# Fitting a minibinder to a Moabitevirus DNA-binding protein

## The starting design and how it sits

The target is a DNA-binding domain-containing protein from Moabitevirus, possibly a single domain of it.

Target sequence: MNSFAGKLAIEGSFLADELELSVREQDHHFEEYRRHNADVNVLAKRQREIMHLHGIAECLDRGVLAEEIAYYLDAPVSEIEEKIEKIKSFK

The starting design is a three-helix minibinder of 87 residues.

Starting sequence: MSNLSEEERKIIKKFRKDLMSKMEDIASDDKLSPEETKEKLFKLLNDHKKKVKSYPEFNDILYGLLIYAGGYAYEYLLEILKKELKQ

Backbone model:
């Protein structure tokens, strides 16, 4: 059986459609985290990272180079390149 | 290299800057209740989601940026909910 933390991480890999649904689900998920002794801060940062990698992957699929992604995100190119390596390790 | 014009690249960057700036303003507004903050953050993201369809030449890029920004909104919302439930 997947843990609640694992389920949330999987759900967070899915896009803006889930953002629209999220107010009630976030309240429910937060209560479940507390009951199962989950660290909400760790889960929130993991979820953010997954969404960041997913957003960058969408740009990569469109053919956007790391330099342009860095320009759009106001981030160092080296940071974007590191995240791209993480994306490649998932697939 | 992308096929996007300089004007299109500026639109993409403005989309991201506008989204992040407004999201930060909402998250830092002490006058909002936690419930109001949640509602405004999701409305902002949904409004920008609708704008993505206005640019079919690069909507995938805007969608990627929207997802990226959504990671910050999710973190803000969980921090707010955590503080509220701690009380």
């Amino acid at each position: 059986m997947n843990s609640f933390a694992g389920k949330l991480a999987i759900e967070g890999s899915f896009l803006a459609d889930e953002l629209e649904l999220s107010v009630r689900e976030q309240d429910h998920h937060f209560e479940e985290y507390r009951r199962h002794n989950a660290d909400v801060n760790v889960l929130a940062k993991r979820q953010r990272e997954i969404m960041h990698l997913h957003g960058i992957a969408e740009c990569l699929d469109r053919g956007v180079l790391a330099e342009e992604i860095a320009y759009y995100l106001d981030a160092p190119v080296s940071e974007i390149e590191e995240k791209i390596e993480k994306i490649k390790s998932f697939k | 290299m992308s096929n996007l014009s300089e004007e299109e690249r500026k639109i993409i960057k403005k989309f991201r800057k506008d989204l992040m700036s407004k999201m930060e303003d909402i998250a830092s507004d002490d006058k909002l209740s936690p419930e109001e903050t949640k509602e405004k953050l999701f409305k902002l993201l949904n409004d920008h989601k609708k704008k993505v369809k206005s640019y079919p030449e690069f909507n995938d890029i805007l969608y990627g940026l929207l997802i990226y920004a959504g990671g910050y909104a999710y973190e803000y919302l969980l921090e707010i909910l955590k503080k509220e439930l701690k009380q």

All structures and binding effects here are model predictions, and experiments might show something different.

The binder's helix 3 supplies most of the interface, laying Ile67, Tyr68, Tyr74 and Leu78 along the target helix that carries Ala44, Met51 and His52. Helix 1 meets the target's Tyr71 to Asp74, helix 2 touches its Leu19 and Val23, and the N-terminal loop rests by its Leu65 and Glu68.

Each candidate adds mutations to the working design, the best binder so far, and is compared with it.

## Helix 3 and the N-terminal end

What happens when helix 3 takes Y63G, I67F and L78V together?

Prediction: The candidate scores below the starting design. Gly63 gives up the tyrosine's contact with target Glu58. Phe67 keeps target His54 and reaches Leu15, but leaves Met51 and Gly55, while Val78 still touches target Ala44. Lost packing or a helix loosened by glycine could be responsible.

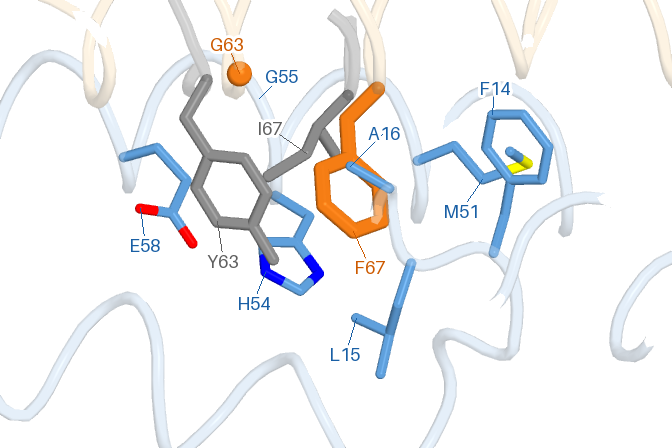
I67F and Y63G near target Met51, His54 and Glu58, with old side chains gray, new ones orange and target residues blue. In every panel, a dashed line is a polar contact in that particular model; the description keeps to bonds found in a majority of the models.

How does K13M, in helix 1, fare on its own?

Prediction: It is expected to hurt binding. Lys13 lies against target Tyr71, hydrogen-bonds to its backbone and forms a salt bridge with Asp74. Methionine is similarly long but lacks the charged tip, which may matter here. The variant has no reliable pose, so its contacts are unknown.

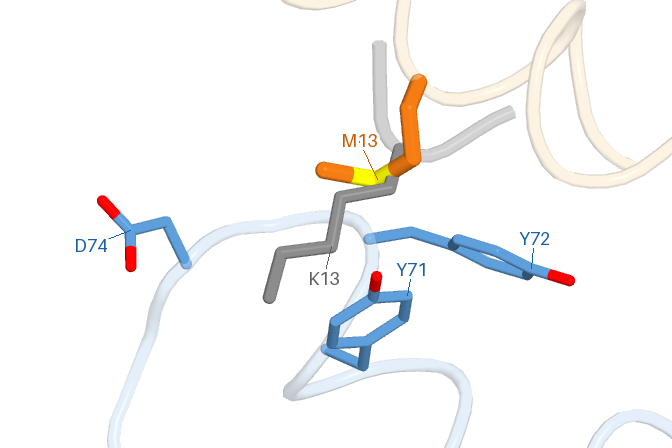
K13M beside target Tyr71, Tyr72 and Asp74.

What does S2V do in the N-terminal loop?

Prediction: This candidate scores above the starting design and becomes the working design. Ser2 hydrogen-bonds to target Glu68. Val2 instead nestles against the target's Gly63 and Val64, with a backbone-to-backbone hydrogen bond to Gly63. A small nonpolar side chain seems to seat the tail on this loop.

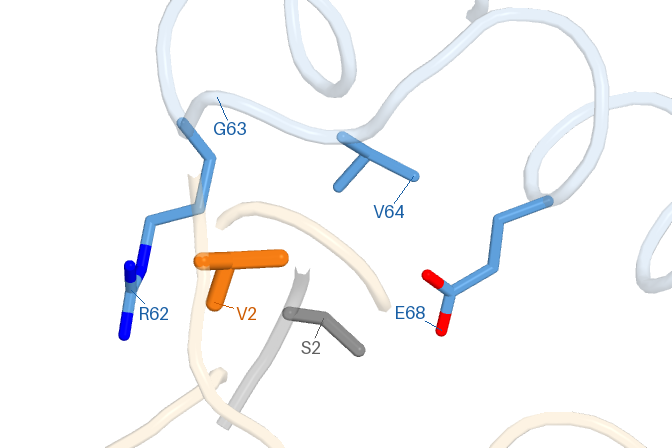
S2V with target Arg62, Gly63, Val64 and Glu68.

## Helix 3 and the face of helix 1

What follows from A69W and G70A, neighbors in helix 3?

Prediction: The pair is expected to hurt considerably. Position 70 only grazes target Leu19 and Met51 either way. Trp69 reaches target Leu73, which alanine does not, but binder Arg16 loses its hold on that leucine and Lys13 loses its salt bridge to target Asp74. The large ring may crowd helix 1.

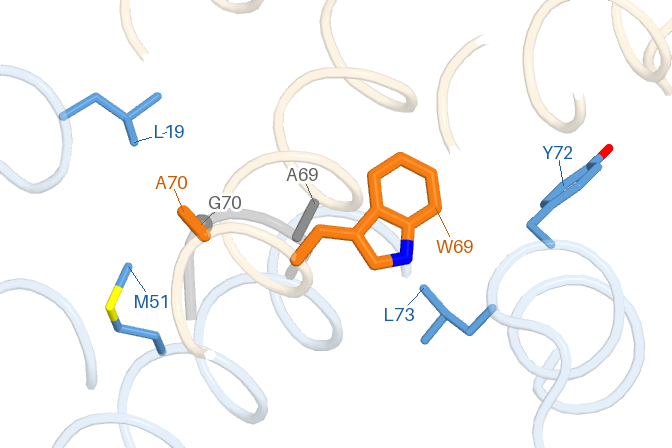
G70A and A69W among target Leu19, Met51, Tyr72 and Leu73.

And D60A, at the start of helix 3?

Prediction: It scores below the working design. Alanine touches target Arg62 just as aspartate does, yet binder Glu57 loses its backbone hydrogen bond to that arginine, and Val2 slips off the target's loop. The cost may be indirect, and the local contact does not explain it.

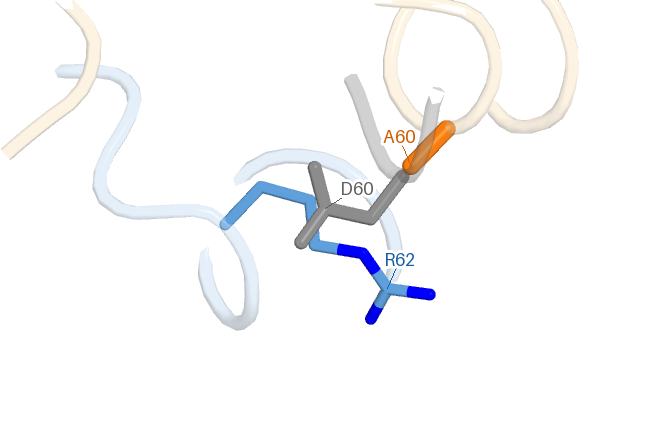
D60A next to target Arg62.

How do I12V and K13E in helix 1 combine with Y74H in helix 3?

Prediction: The candidate falls far below the working design, and no dependable pose emerges. Ile12 normally rests on target Tyr72, and Tyr74 on a patch including target Val23, Gln47 and Met51. Both replacements are smaller, and Glu13 could repel target Asp74, but the effects cannot be separated.

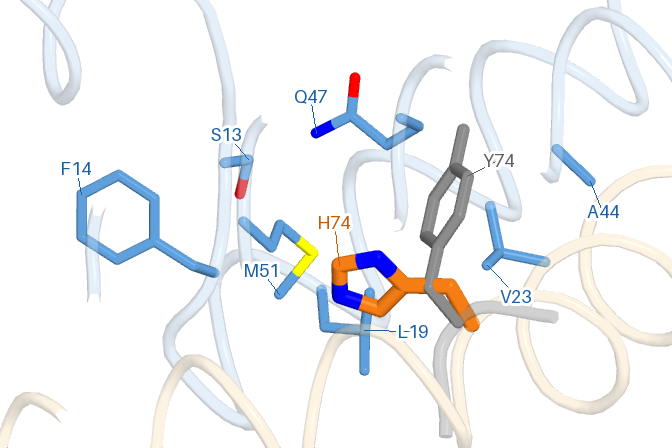
Y74H laid onto the earlier design's pose, with target Val23, Gln47 and Met51.

What about R16S in helix 1, paired with L78F late in helix 3?

Prediction: Together they are expected to help, and both enter the working design. Ser16 trades arginine's contacts with target Leu73 and Asp74 for a hydrogen bond to the backbone of target Tyr72. Where Leu78 touches only target Ala44, Phe78 also reaches Val40, Asn41, Phe4 and Leu8. That broader, mostly nonpolar contact is a plausible gain, though the pose shifts and neither mutation is tested alone.

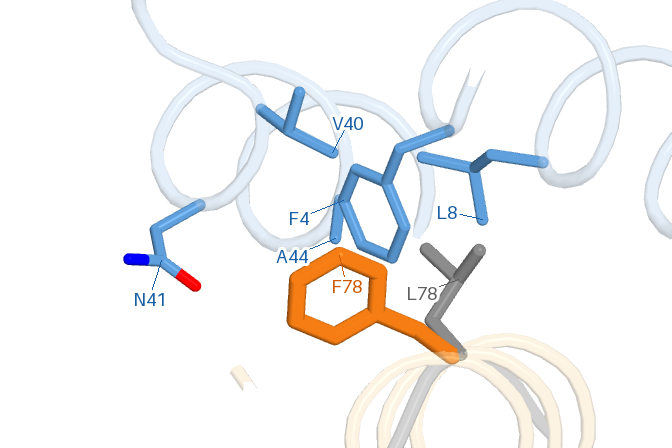
L78F with the old binder laid onto the new pose, among target Phe4, Leu8, Val40, Asn41 and Ala44.

## The middle of helix 3 and its surroundings

What is the effect of K13M together with I67S and Y68V?

Prediction: The set is expected to hurt badly. Ser67 hydrogen-bonds to the backbone of target Met51 but gives up isoleucine's packing on Met51, His54 and Gly55. Val68 stays on target His52 and Leu73 but misses Ile56. The pose shifts, and Met13 keeps only packing on target Tyr71 and Tyr72, while binder Lys17 takes over the polar bonds. That substitution apparently cannot offset the combined changes.

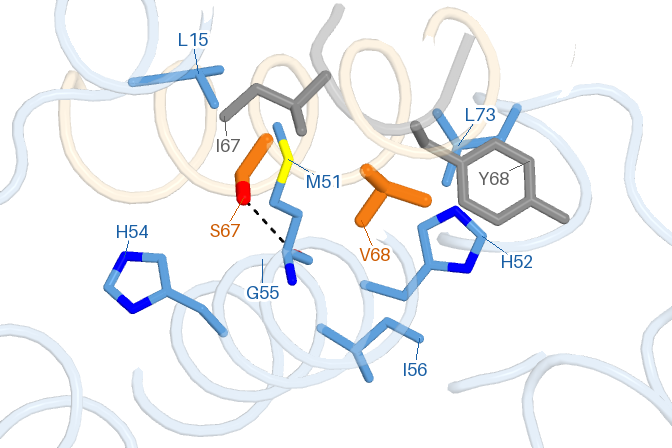
Y68V and I67S against target Met51, His52, Gly55 and Ile56.

Where do K13L, Y68H and Y74M leave the design?

Prediction: It scores far below the working design. His68 preserves tyrosine's contacts, though its ring is more polar. Leu13 still lies on target Tyr71 and Tyr72 but makes no hydrogen bond or salt bridge. Met74 touches only target Met51, whereas Tyr74 in this pose spans Gly12, Leu15, His29, Ala44 and Gln47. Any of these could contribute.

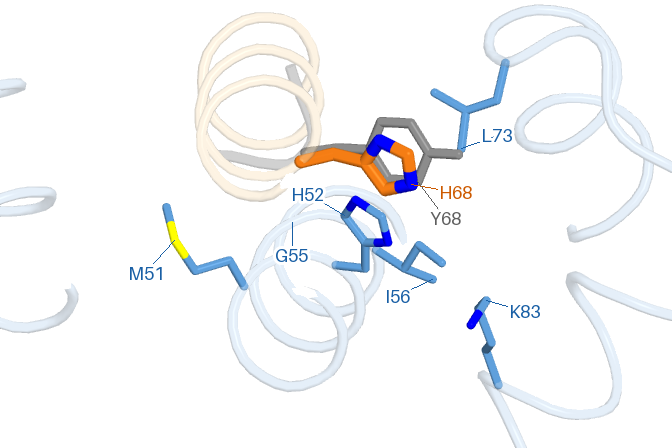
Y68H with target His52, Ile56 and Leu73.

How does the binder respond to V2G, I67M and A73R?

Prediction: A large loss is expected, and the binder's placement becomes uncertain. Gly2 removes the side chain that sits on the target's loop, and flexible Met67 replaces a branched residue on target Met51. Arg73 adds length and charge where alanine just brushes target Leu15. These are possible causes only.

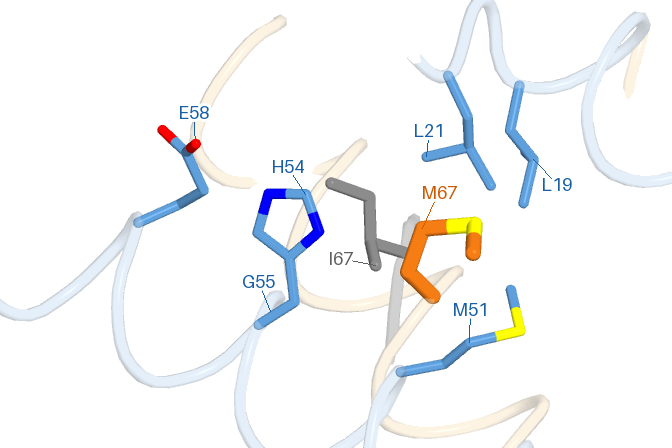
I67M laid onto the earlier design's pose, near target Met51, His54 and Gly55.

## Helix 2 and the rings of helix 3

What does an added hydroxyl do in helix 2, through F42Y?

Prediction: The candidate scores about level with the working design, which stays. Tyr42 keeps phenylalanine's packing on target Phe14 and Leu15, touches Glu18, and hydrogen-bonds to Glu11 and the Leu15 backbone. Such bonds may merely replace ones made with water.

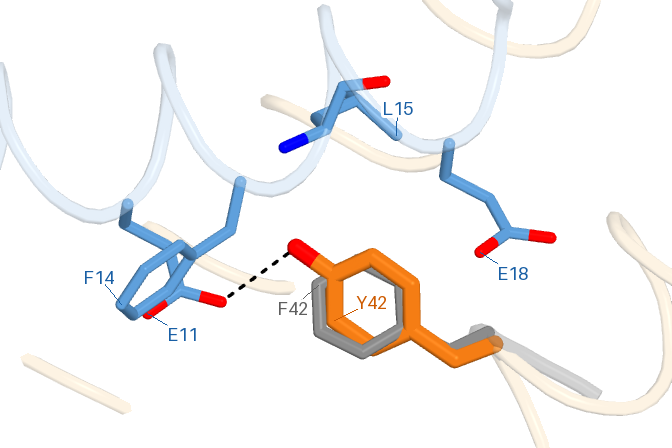
F42Y with target Glu11, Phe14, Leu15 and Glu18.

What comes of K38R in helix 2, with G71W and Y74H in helix 3?

Prediction: This combination lands far below the working design. Arg38 drops lysine's salt bridge to target Glu11, and His74 touches only target Met51. Trp71 presses on target Arg48 and His52, which glycine scarcely meets. The pose shifts, and binder Tyr68 and Tyr72 lose interactions with His52, suggesting that the tryptophan wedges the helices apart.

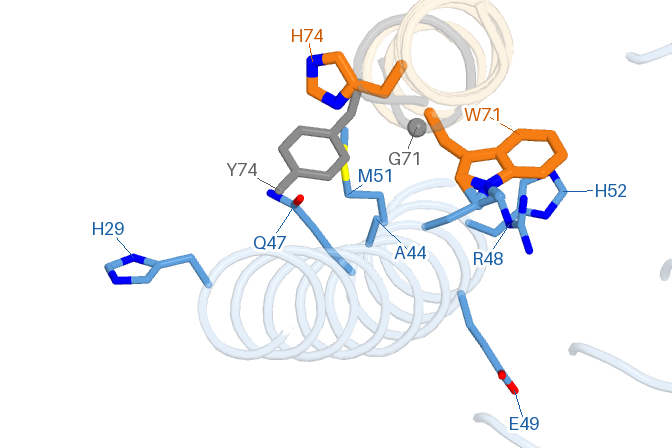
Y74H and G71W near target Gln47, Arg48, Met51 and His52.

And what does removing a hydroxyl do in helix 3, through Y68F?

Prediction: Little change is expected, and Tyr68 stays. Phenylalanine covers the same target residues, His52, Ile56 and Leu73. The hydrogen bond to His52 survives because it comes from the binder's backbone, so the hydroxyl looks dispensable.

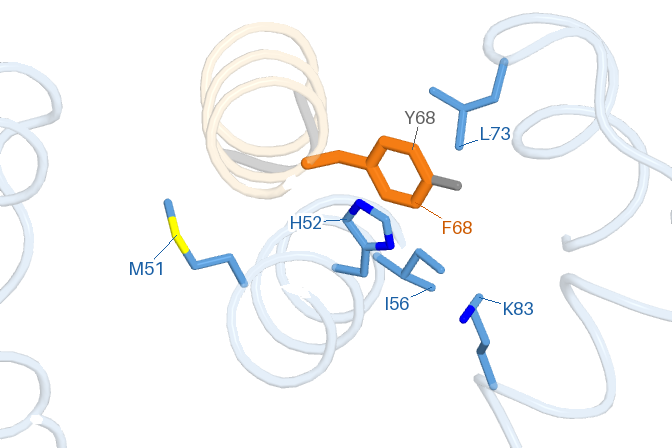
Y68F against target His52, Ile56 and Leu73.

How do F42A in helix 2 and L81E late in helix 3 compare?

Prediction: They score roughly even with the working design and are not kept. Ala42 loses the packing on target Phe14 and Leu15. Glu81 leaves target Phe4, Lys7 and Leu8 and sits near the like-charged Asp27. The contacts do not explain this tolerance, though both positions may be peripheral.

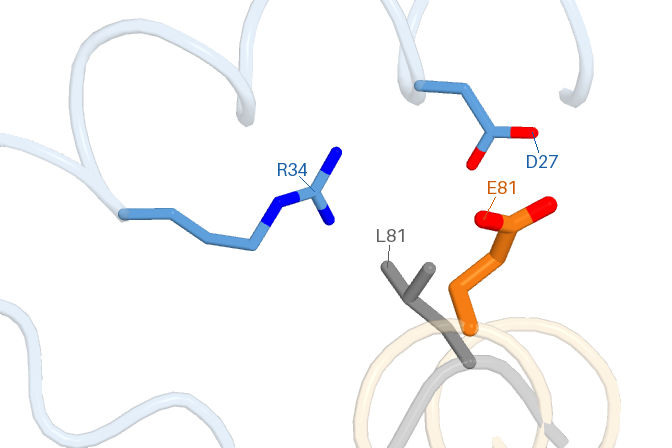
L81E with the old binder laid onto the new pose, near target Asp27 and Arg34.

## Along helix 3 and back to the N-terminus

What do D60G, L65I and E75Y bring to helix 3?

Prediction: The trio scores above the working design and replaces it. Tyr75 exchanges glutamate's salt bridge with target Arg48 for packing across Ala44, Lys45 and Arg48, whose long side chains can cradle a ring. Gly60 only skims target Arg62, and Ile65 keeps target Leu73 but leaves Cys59 and Tyr72. Binder Lys13 also loses its salt bridge, and Glu57 its hydrogen bond. Tyr75 is the likeliest source of the gain, but it is not isolated.

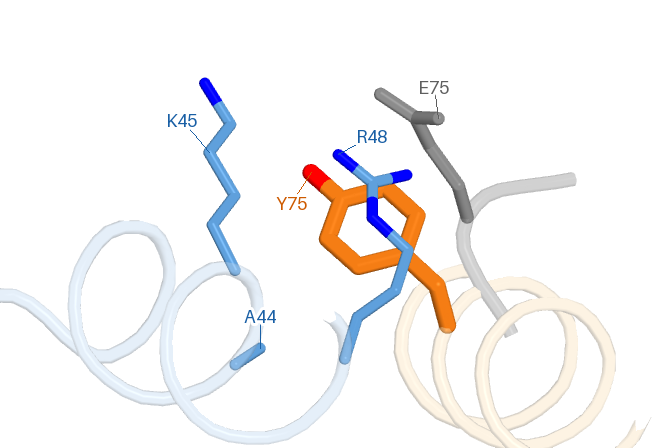
E75Y over target Ala44, Lys45 and Arg48.

What happens with Y72E, in the middle of helix 3?

Prediction: No appreciable effect is expected, so the tyrosine remains. Glu72 hydrogen-bonds to target His52 instead of packing on it. Binder Tyr68 loses its own bond to that histidine, and Tyr74 leaves target Met51. Gains and losses may cancel.

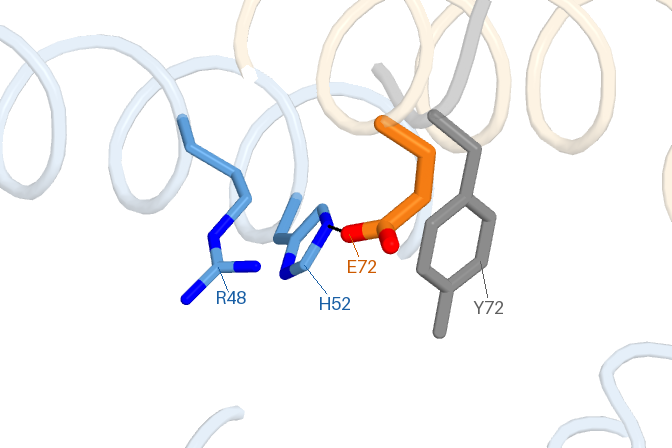
Y72E beside target Arg48 and His52.

How do M1S at the N-terminus, K50E in helix 2 and K82E in helix 3 fare?

Prediction: The score is essentially unchanged, and none is adopted. Ser1 touches target Leu65 as methionine does, and position 50 has no lasting target contact either way. Glu82 loses lysine's hydrogen bond to target Asn41, which apparently adds little.

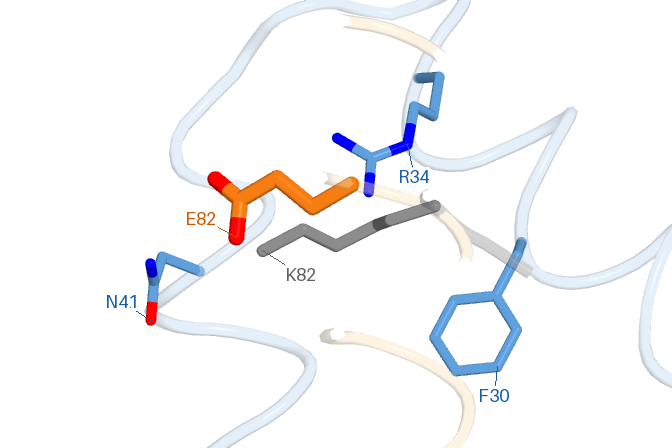
K82E near target Phe30, Arg34 and Asn41.

What results from Y75E, F78E and E84A, late in helix 3?

Prediction: These mutations are expected to hurt. Glu75 restores the salt bridge to target Arg48 but leaves Ala44 and Lys45. Glu78 makes only glancing contact where phenylalanine covers target Val40, Asn41 and Ala44, and binder Lys82 loses its bond to Asn41. Position 84 stays off the interface, so the two lost rings are the probable cause.

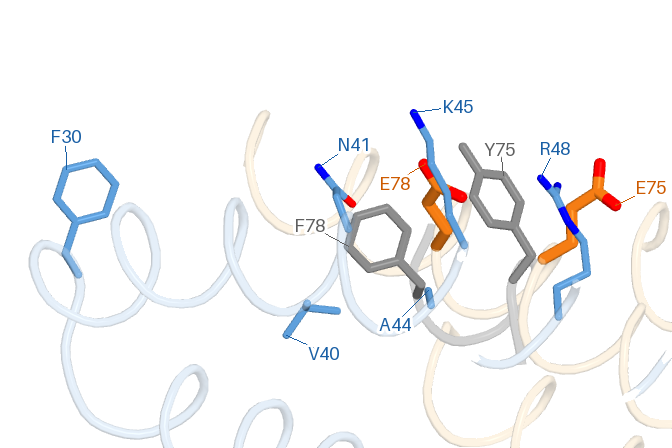
F78E and Y75E with target Val40, Asn41, Ala44, Lys45 and Arg48.

What about M1S combined with G70A in helix 3?

Prediction: The candidate scores on a par with the working design, which is retained. Position 1 still touches target Leu65, and position 70 still grazes target Met51. Alanine's tolerance here points to A69W as the trouble in the earlier pair, although the background differs.

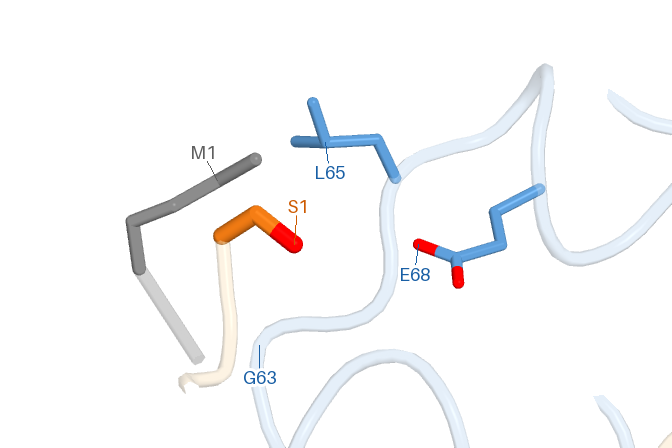
M1S with target Gly63, Leu65 and Glu68.

## The whole complex

The best design carries S2V, R16S, D60G, L65I, E75Y and L78F. It scores far above the starting design, and its interface is predicted with confidence.

Final sequence: MVNLSEEERKIIKKFSKDLMSKMEDIASDDKLSPEETKEKLFKLLNDHKKKVKSYPEFNGILYGILIYAGGYAYYYLFEILKKELKQ

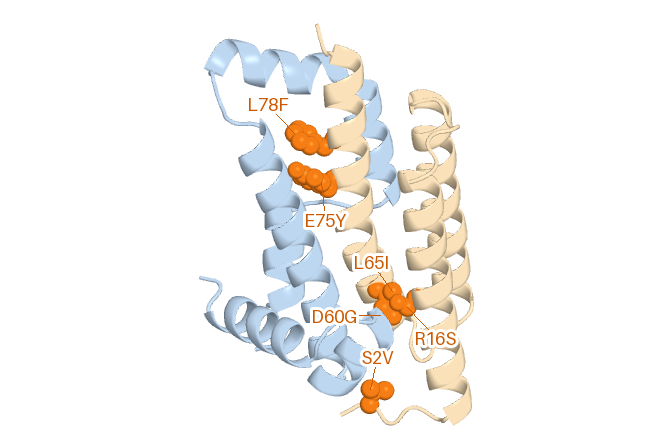
The final complex, with the target pale blue, the binder pale orange and the side chains that differ from the start as orange spheres.

## What this target wants from a binder

The predictions favor nonpolar and aromatic side chains along the binder's helix 3. Ile67 lies on target Met51, His54 and Gly55, and either tyrosine or phenylalanine at 68 covers target His52, Ile56 and Leu73. Tyr74 meets target Ala44, Gln47 and Met51, while rings at 75 and 78 cover the target from Val40 to Arg48. Apart from Y68F, the evidence for these positions comes from grouped mutations.

Elsewhere, the predictions favor valine at binder position 2, against target Gly63 and Val64, and lysine at 13, which hydrogen-bonds to the backbone of target Tyr71 even without its salt bridge. Binder positions 1, 42, 50, 72, 81 and 82 tolerate the replacements tried.

They disfavor tryptophan at binder positions 69 and 71, smaller side chains at 74, glutamate in place of the rings at 75 and 78, and alanine in place of Asp60. Added hydrogen bonds alone bring no clear predicted benefit, and broad packing along the target's helix appears to count for more.